# Side-chain changes in a minibinder against a STAS/SEC14 domain-containing protein

The target was a STAS/SEC14 domain-containing protein from Chondromyces apiculatus.

Target sequence: MEQTKLEAEGSPDRLTSPPPGPNYTLEERIGAHRVWLFPPDLVELQIRGDLSAPEMARLGSIFRRLSGELPWMLLSVDITHLGDLPASTRRTAAHQGHLALFAGCVMWGGSFMQRVLATMVWNAVRLLGQSHPMPPVTVVSTQAEAHAFLDTQRARRQA

Starting binder: MNVDIKKLRENIRIVLAQSGIKTDEQAETYLKQLGEVADDPELFEIIRKEFFSVLREVNAERA

In silico complex, binder last:
Amino acid sequence: MEQTKLEAEGSPDRLTSPPPGPNYTLEERIGAHRVWLFPPDLVELQIRGDLSAPEMARLGSIFRRLSGELPWMLLSVDITHLGDLPASTRRTAAHQGHLALFAGCVMWGGSFMQRVLATMVWNAVRLLGQSHPMPPVTVVSTQAEAHAFLDTQRARRQA
Amino acid sequence: MNVDIKKLRENIRIVLAQSGIKTDEQAETYLKQLGEVADDPELFEIIRKEFFSVLREVNAERA
């Protein structure tokens, strides 16, 4: 078996490495949920339990504030511990327009059913949010897959 | 209210591909769920009409 990694290979201008290890510059709590900013562009949201409509609205306010401070940003959402998303929360998400603030969004983790629920939210935004552009979005199984997706969006901007 | 029908139909194709909806009954069930979170009845009726129209197109393409 042959497994050789060339660690000395420098990145050319067309290849972008992820930021070095996670150093966040912002941490906010919304109930049991948490938001971090990992410079230069990554917003991580961790959902724990049910997400209420007021909590969704507060997330939107945080994202809008960050969009005024950053030239662009990406969203990664850990849904491993996602509880219920009541209709009121899904309605808030579909109409508040916060996804348009990101250049790419991904949800990751969770069971099959949690990923189905997440997809329902994306699709409600897609069909009902007529006045807001929909960035590239996806739902994947792992954080590594999520970061690979977001790296693709970084590469598109830098190319 | 201005609805970009071409863009709506493109979005519906994405939804159908992600959801696996193939029958009118499955579409009705999905649209009932979507209606719970809609806040504009005129927009929702347009979405509903176009949803079935696109479903028929997609199903015809699968034949």

All structures and binding outcomes here were computed, and none was measured in the laboratory.

## Round 1: asparagine 11 to glutamine, glutamine 18 to alanine, glutamine 33 to histidine

In the starting binder, the first baseline, Asn11 and Gln18 of helix 1 met target Arg126 and Asn123, the latter through a hydrogen bond. Gln33, in helix 2, rested on target Met120.

Predicted binding with these changes worsened sharply. Gln11 hydrogen-bonded to Arg126 and His33 kept Met120, but Ala18 could not replace the bond to Asn123, and binder Glu36 lost its salt bridge to target Arg90. No single change could be blamed.

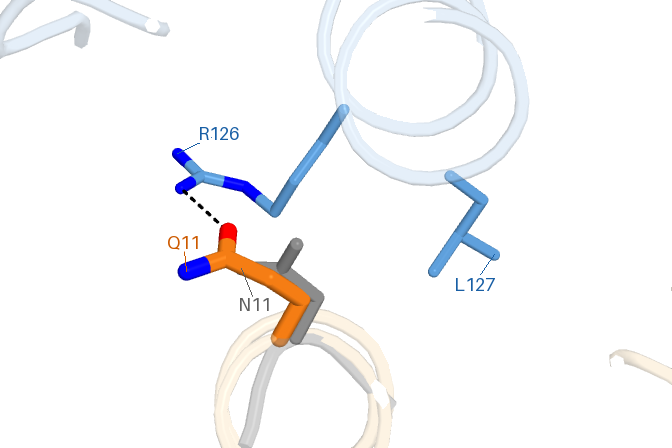
Asparagine 11 to glutamine beside Arg126 and Leu127, with the old side chain gray, the new one orange and target residues blue. Here and below, any dashes link polar atoms that lie close in one sampled model; the text goes by what most predictions agree on, which may be fewer bonds.

## Round 2: asparagine 11 to aspartate

Binder Asn11 lay against target Arg126. Modeled alone, this change appeared to enhance binding, and it entered the baseline.

Asp11 kept that contact and added a hydrogen bond to target Gln130. A short, negative side chain probably suited the neighboring positive arginine. The Glu36 salt bridge vanished again, so it seemed dispensable.

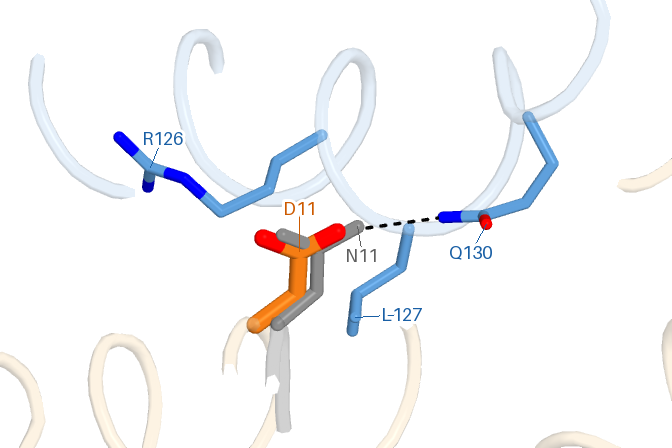
Asparagine 11 to aspartate, with target Arg126, Leu127 and Gln130.

## Round 3: aspartate 11 to glutamate, valine 15 to methionine, aspartate 39 to asparagine

Binder Asp11 met Arg126 and Gln130, Val15 in helix 1 sat against target Asn123 and Leu127, and loop residue Asp39 hydrogen-bonded to target His95.

After these changes, the binder was predicted to bind far more loosely, and the baseline stood. No reliable complex emerged. The longer side chains at 11 and 15 may have fitted poorly.

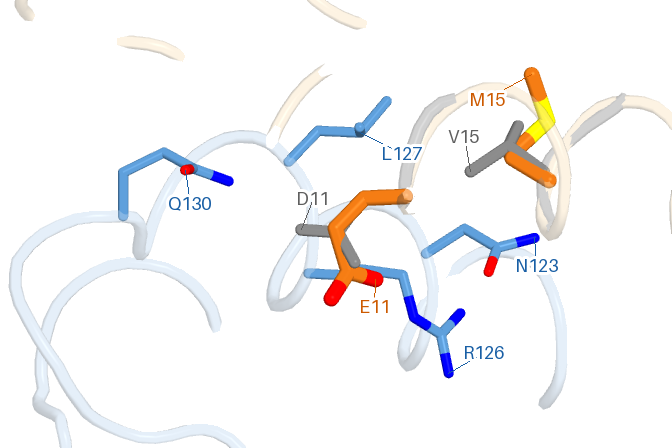
Aspartate 11 to glutamate and valine 15 to methionine, overlaid on the baseline pose near target Asn123, Arg126, Leu127 and Gln130.

## Round 4: glutamate 10 to arginine, serine 19 to glutamate, aspartate 39 to glutamate

Binder Glu10 and Ser19, both in helix 1, had no lasting target contact, while Asp39 bonded to His95. According to the model, the changes likely enhanced binding, and all three joined the baseline.

Glu19 reached target Met120 and hydrogen-bonded to Asn123. Glu39 gave up the hydrogen bond but lay against target Arg91 and His95, while Arg10 found no steady partner. The glutamates' extra reach plausibly helped, although the credit could not be divided.

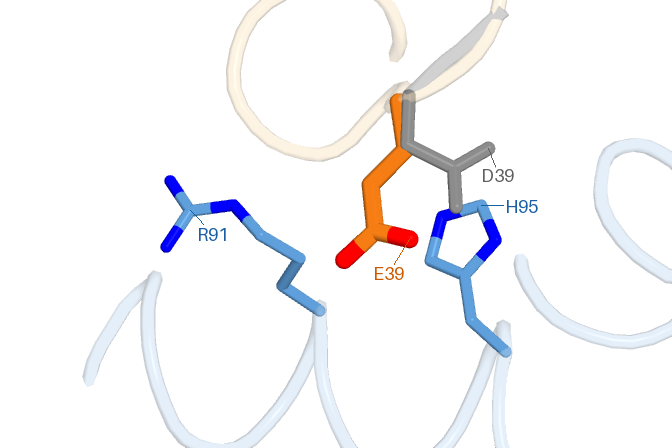
Aspartate 39 to glutamate, with target Arg91 and His95.

## Round 5: glutamine 18 to phenylalanine, lysine 22 to threonine, lysine 49 to glutamate

Binder Gln18 hydrogen-bonded to Asn123, whereas Lys22 in a loop and Lys49 in helix 3 made no regular target contact. Computed binding with this set fell steeply, and it was discarded.

Phe18 leaned on target Thr119 and Asn123, and the other two positions stayed out of contact. As in round 1, losing the amide's hydrogen bond was a possible cause.

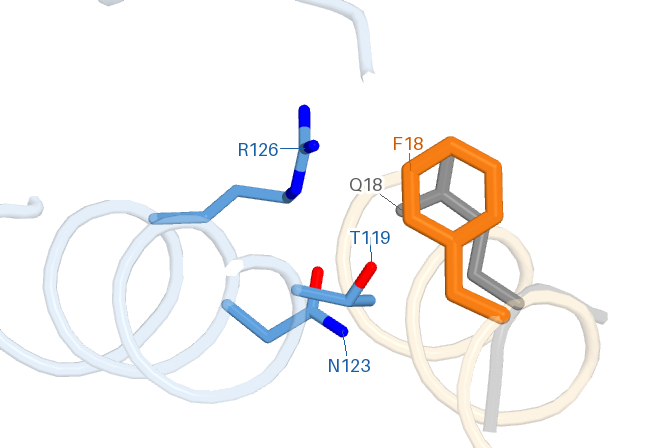
Glutamine 18 to phenylalanine, with target Thr119, Asn123 and Arg126.

## Round 6: leucine 34 to tyrosine

Binder Leu34, in helix 2, nestled against target Ala124, Leu127 and Leu128. In the model, tyrosine appeared to impair binding severely and was not kept.

The binder's placement became uncertain. This hydrophobic patch probably could not accommodate a rigid ring with a polar hydroxyl.

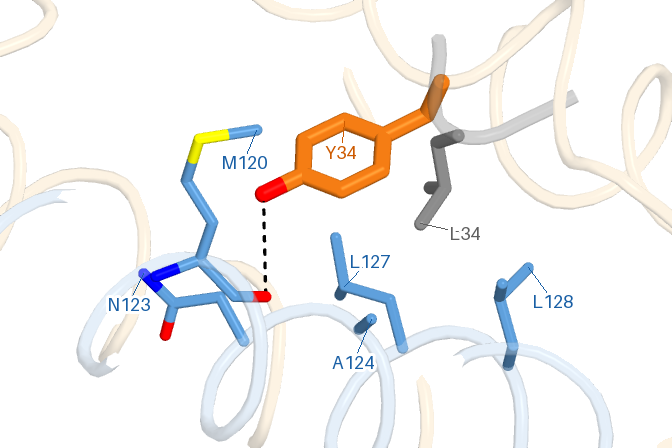
Leucine 34 to tyrosine, with target Met120, Asn123, Ala124, Leu127 and Leu128.

## Round 7: tyrosine 30 to glutamate, leucine 34 to phenylalanine, isoleucine 47 to serine

Binder Tyr30 in helix 2, Leu34, and Ile47 in helix 3 all touched target Leu127, and the last two also met Leu128. After the changes, predicted binding was far looser, and the baseline held.

The model settled on no dependable arrangement. Polar residues at 30 and 47 presumably removed hydrophobic cover from the target leucines, and the ring at 34 may have crowded them.

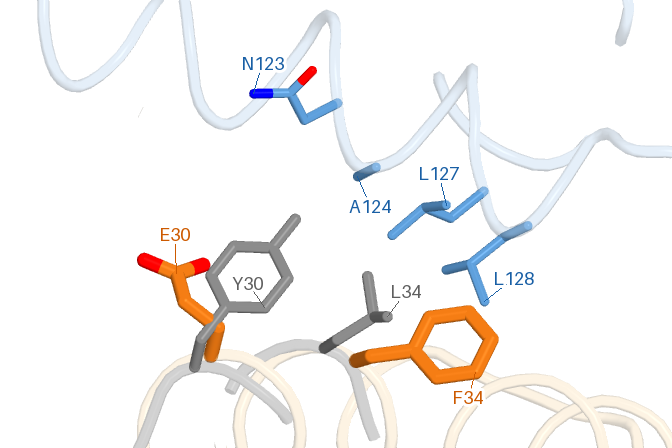
Leucine 34 to phenylalanine and tyrosine 30 to glutamate, overlaid on the baseline pose near target Asn123, Ala124, Leu127 and Leu128.

## Round 8: tyrosine 30 to leucine, valine 37 to isoleucine, glutamate 39 to isoleucine

Binder Tyr30 covered Leu127, and Glu39 met Arg91 and His95. Val37, in helix 2, touched target Ala87, Arg90 and Arg91, and formed a backbone hydrogen bond with His95. The model indicated that the changes likely diminished binding greatly, so they were dropped.

Ile37 reached Leu128, but Leu30 lost the target, and neither 37 nor 39 held His95. The hydrogen bonds from Asp11 and Gln18 also disappeared, suggesting a shift across the interface.

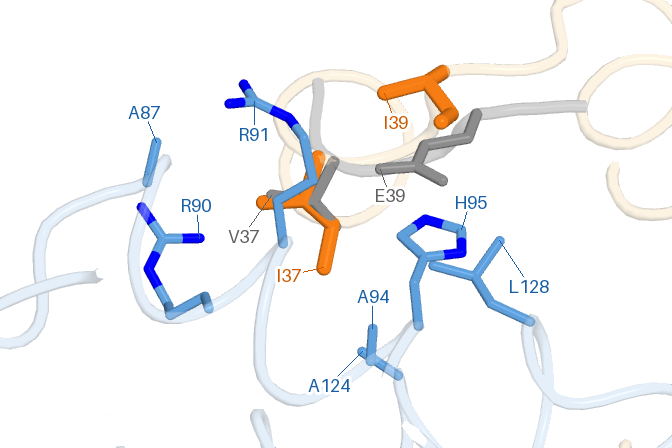
Valine 37 to isoleucine and glutamate 39 to isoleucine, with target residues including Ala87, Arg90, Arg91, His95 and Leu128.

## Round 9: valine 15 to glutamate, glutamate 39 to leucine, phenylalanine 51 to tyrosine

Binder Val15 touched Asn123 and Leu127, Glu39 lay against Arg91 and His95, and Phe51 in helix 3 grazed Leu127. Expected binding with these changes was much poorer, and none was retained.

No trustworthy docking resulted. Placing a charge beside Leu127 while removing one beside Arg91 may have mismatched both surfaces.

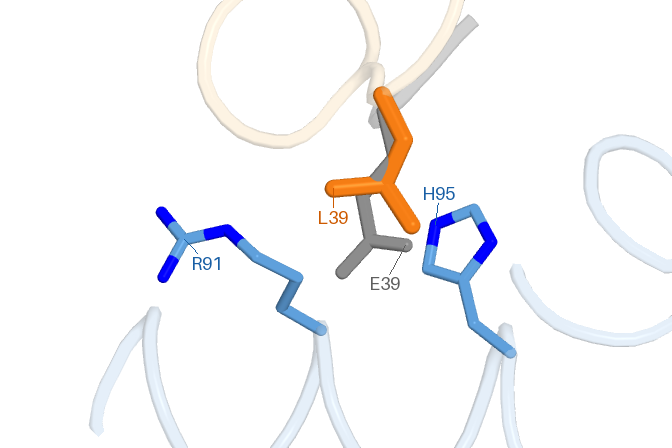
Glutamate 39 to leucine, overlaid on the baseline pose near target Arg91 and His95.

## Round 10: valine 15 to leucine, valine 37 to tryptophan, alanine 38 to leucine

Binder Val15 and Val37 met the target around Leu127 and Arg91, respectively, and loop residue Ala38 touched Leu128. As modeled, the combination appeared to damage binding heavily and was set aside.

The complex was poorly defined. Each change enlarged a side chain already in contact, so crowding was a reasonable inference.

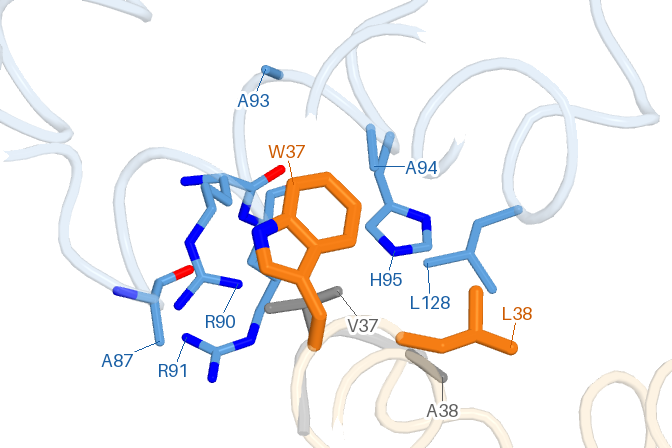
Valine 37 to tryptophan and alanine 38 to leucine, overlaid on the baseline pose near target residues including Arg90, Arg91, His95 and Leu128.

## Round 11: glutamine 33 to isoleucine

Binder Gln33 rested on target Met120. After this change, the binder was predicted to bind about as before, and the baseline kept glutamine.

Ile33 still touched Met120, although binder Leu8 lost contact with Gln130. Either side chain's carbon atoms could apparently serve against the methionine.

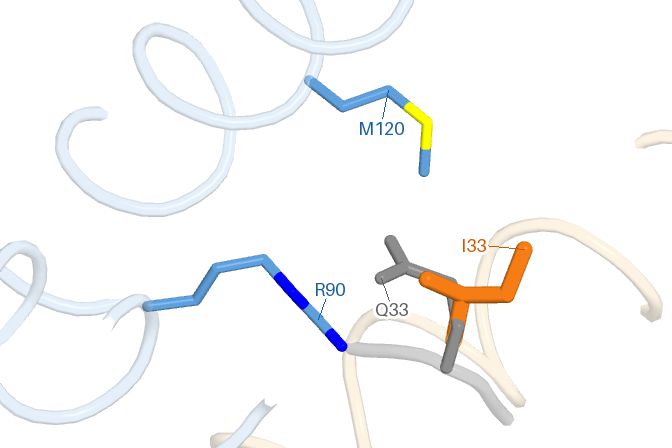
Glutamine 33 to isoleucine, with target Arg90 and Met120.

## Round 12: leucine 34 to glutamine

Binder Leu34 occupied the patch formed by Ala124, Leu127 and Leu128. By the model's account, glutamine likely weakened binding drastically, and leucine stayed.

The binder took up no convincing position. Glutamine is near leucine in size, but its amide was probably costly to bury. Together with round 6, this suggested a need for a nonpolar side chain of leucine's shape.

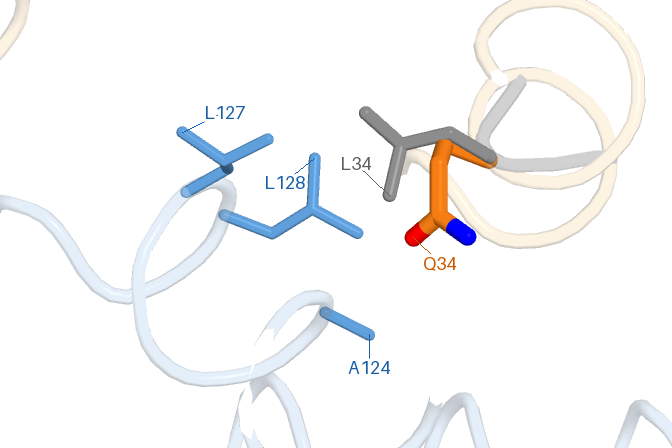
Leucine 34 to glutamine, overlaid on the baseline pose near target Ala124, Leu127 and Leu128.

## Round 13: isoleucine 12 to threonine, tyrosine 30 to asparagine, glutamate 39 to lysine

Binder Ile12 in helix 1 brushed Leu127, Tyr30 lay against it, and Glu39 met Arg91 and His95. Predicted binding with these changes deteriorated greatly, leaving the baseline in place.

The model could not place the binder with assurance. Less hydrophobic cover for Leu127 and repulsion between Lys39 and Arg91 may both have contributed.

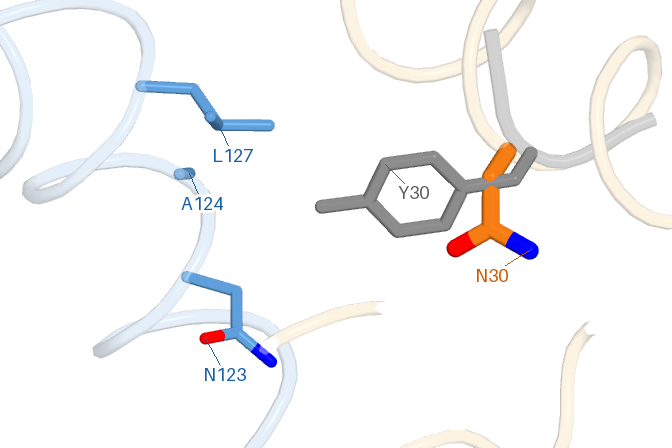
Tyrosine 30 to asparagine, overlaid on the baseline pose near target Asn123, Ala124 and Leu127.

## Round 14: lysine 7 to leucine

Binder Lys7, in helix 1, only skimmed target Gln130. The modeled change appeared to impair binding severely and was rejected.

No credible binding mode remained. So marginal a contact did not explain the loss.

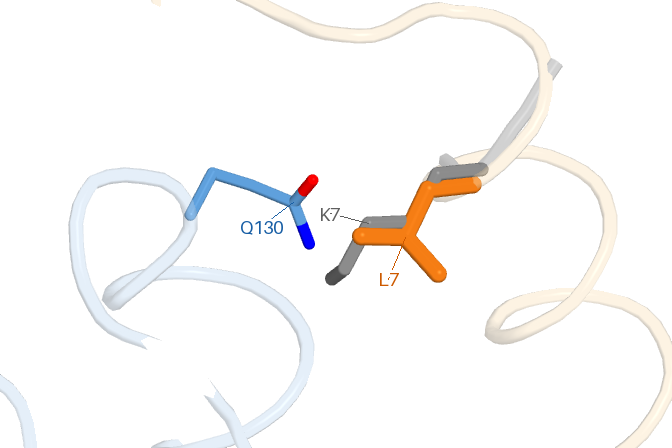
Lysine 7 to leucine, overlaid on the baseline pose near target Gln130.

## Round 15: glutamate 36 to arginine

Binder Glu36, in helix 2, formed a backbone hydrogen bond with target Arg91. After the change, the binder was expected to bind much more loosely, so glutamate remained.

Arg36 scarcely met Arg90 and Arg91, and binder Ala38 lost Leu128. Repulsion from the target arginines was the likely cause: charge seemed to matter here even without a salt bridge.

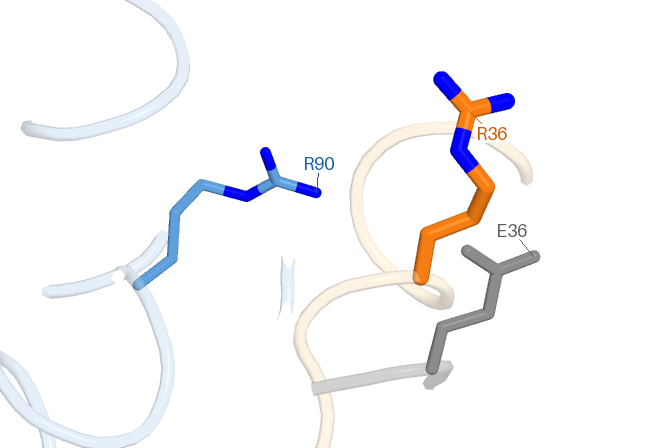
Glutamate 36 to arginine, with target Arg90.

## Round 16: glutamate 19 to phenylalanine

Binder Glu19 touched Met120 and hydrogen-bonded to Asn123. The model suggested that phenylalanine likely diminished binding, and it was not adopted.

Phe19 spread over target Thr119, Met120 and Asn123 but could not form the hydrogen bond. Broader packing apparently did not make up for the lost polar partner.

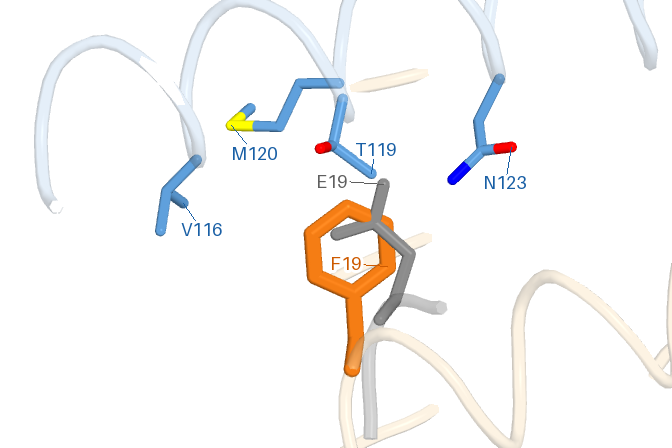
Glutamate 19 to phenylalanine, with target Val116, Thr119, Met120 and Asn123.

## Round 17: tyrosine 30 to methionine

Binder Tyr30 lay against target Leu127. Computed binding with methionine worsened, and the baseline was unchanged.

Met30 made only glancing contact with Asn123. The Glu36 salt bridge returned, but Gln18 lost its hydrogen bond, Ala38 lost Leu128 and Ile47 lost Leu127. The tyrosine ring may have helped seat these other residues.

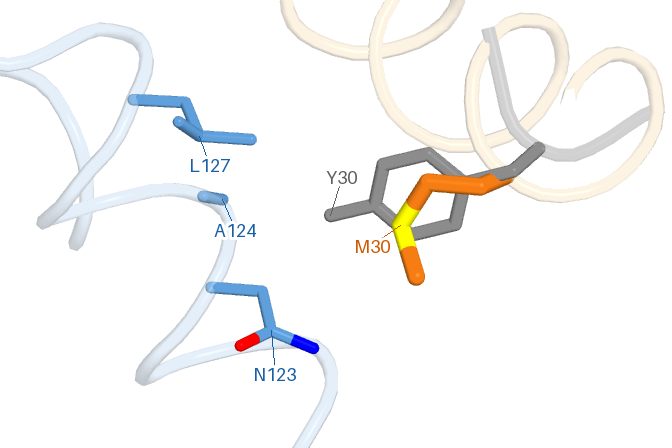
Tyrosine 30 to methionine, with target Asn123, Ala124 and Leu127.

## The resulting design

The best design was the round 4 baseline, carrying glutamate 10 to arginine, asparagine 11 to aspartate, serine 19 to glutamate and aspartate 39 to glutamate. It was predicted to bind far better than the starting binder, with a confidently modeled interface.

Final binder: MNVDIKKLRRDIRIVLAQEGIKTDEQAETYLKQLGEVAEDPELFEIIRKEFFSVLREVNAERA

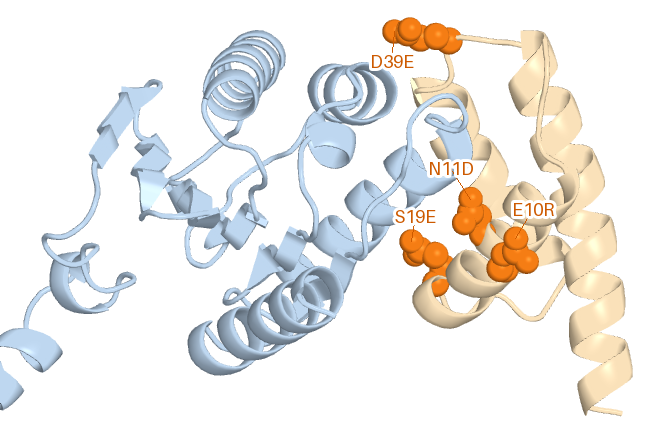
The whole final complex, with the target pale blue, the binder pale orange and side chains that differ from the start as orange spheres.

## What the target wanted from a binder

The predictions favored a close-fitting hydrophobic center over target Ala124, Leu127 and Leu128, supplied by binder Val15, Tyr30, Leu34, Ala38, Leu43 and Ile47, with Val37 alongside. Single changes supported leucine at 34 and tyrosine at 30. The case for keeping 15, 37 and 38 small rested on combined changes.

Around this center, they favored polar partners: binder Asp11 for target Arg126 and Gln130, Gln18 and Glu19 for Asn123, and acidic residues at 36 and 39 near Arg90, Arg91 and His95. Position 33 accepted glutamine or isoleucine against Met120.

They disfavored bulkier or polar replacements in the center, positive charge facing the target arginines, and aromatic rings in place of the hydrogen bonds to Asn123. They also favored keeping binder Lys7, for reasons its contacts did not reveal.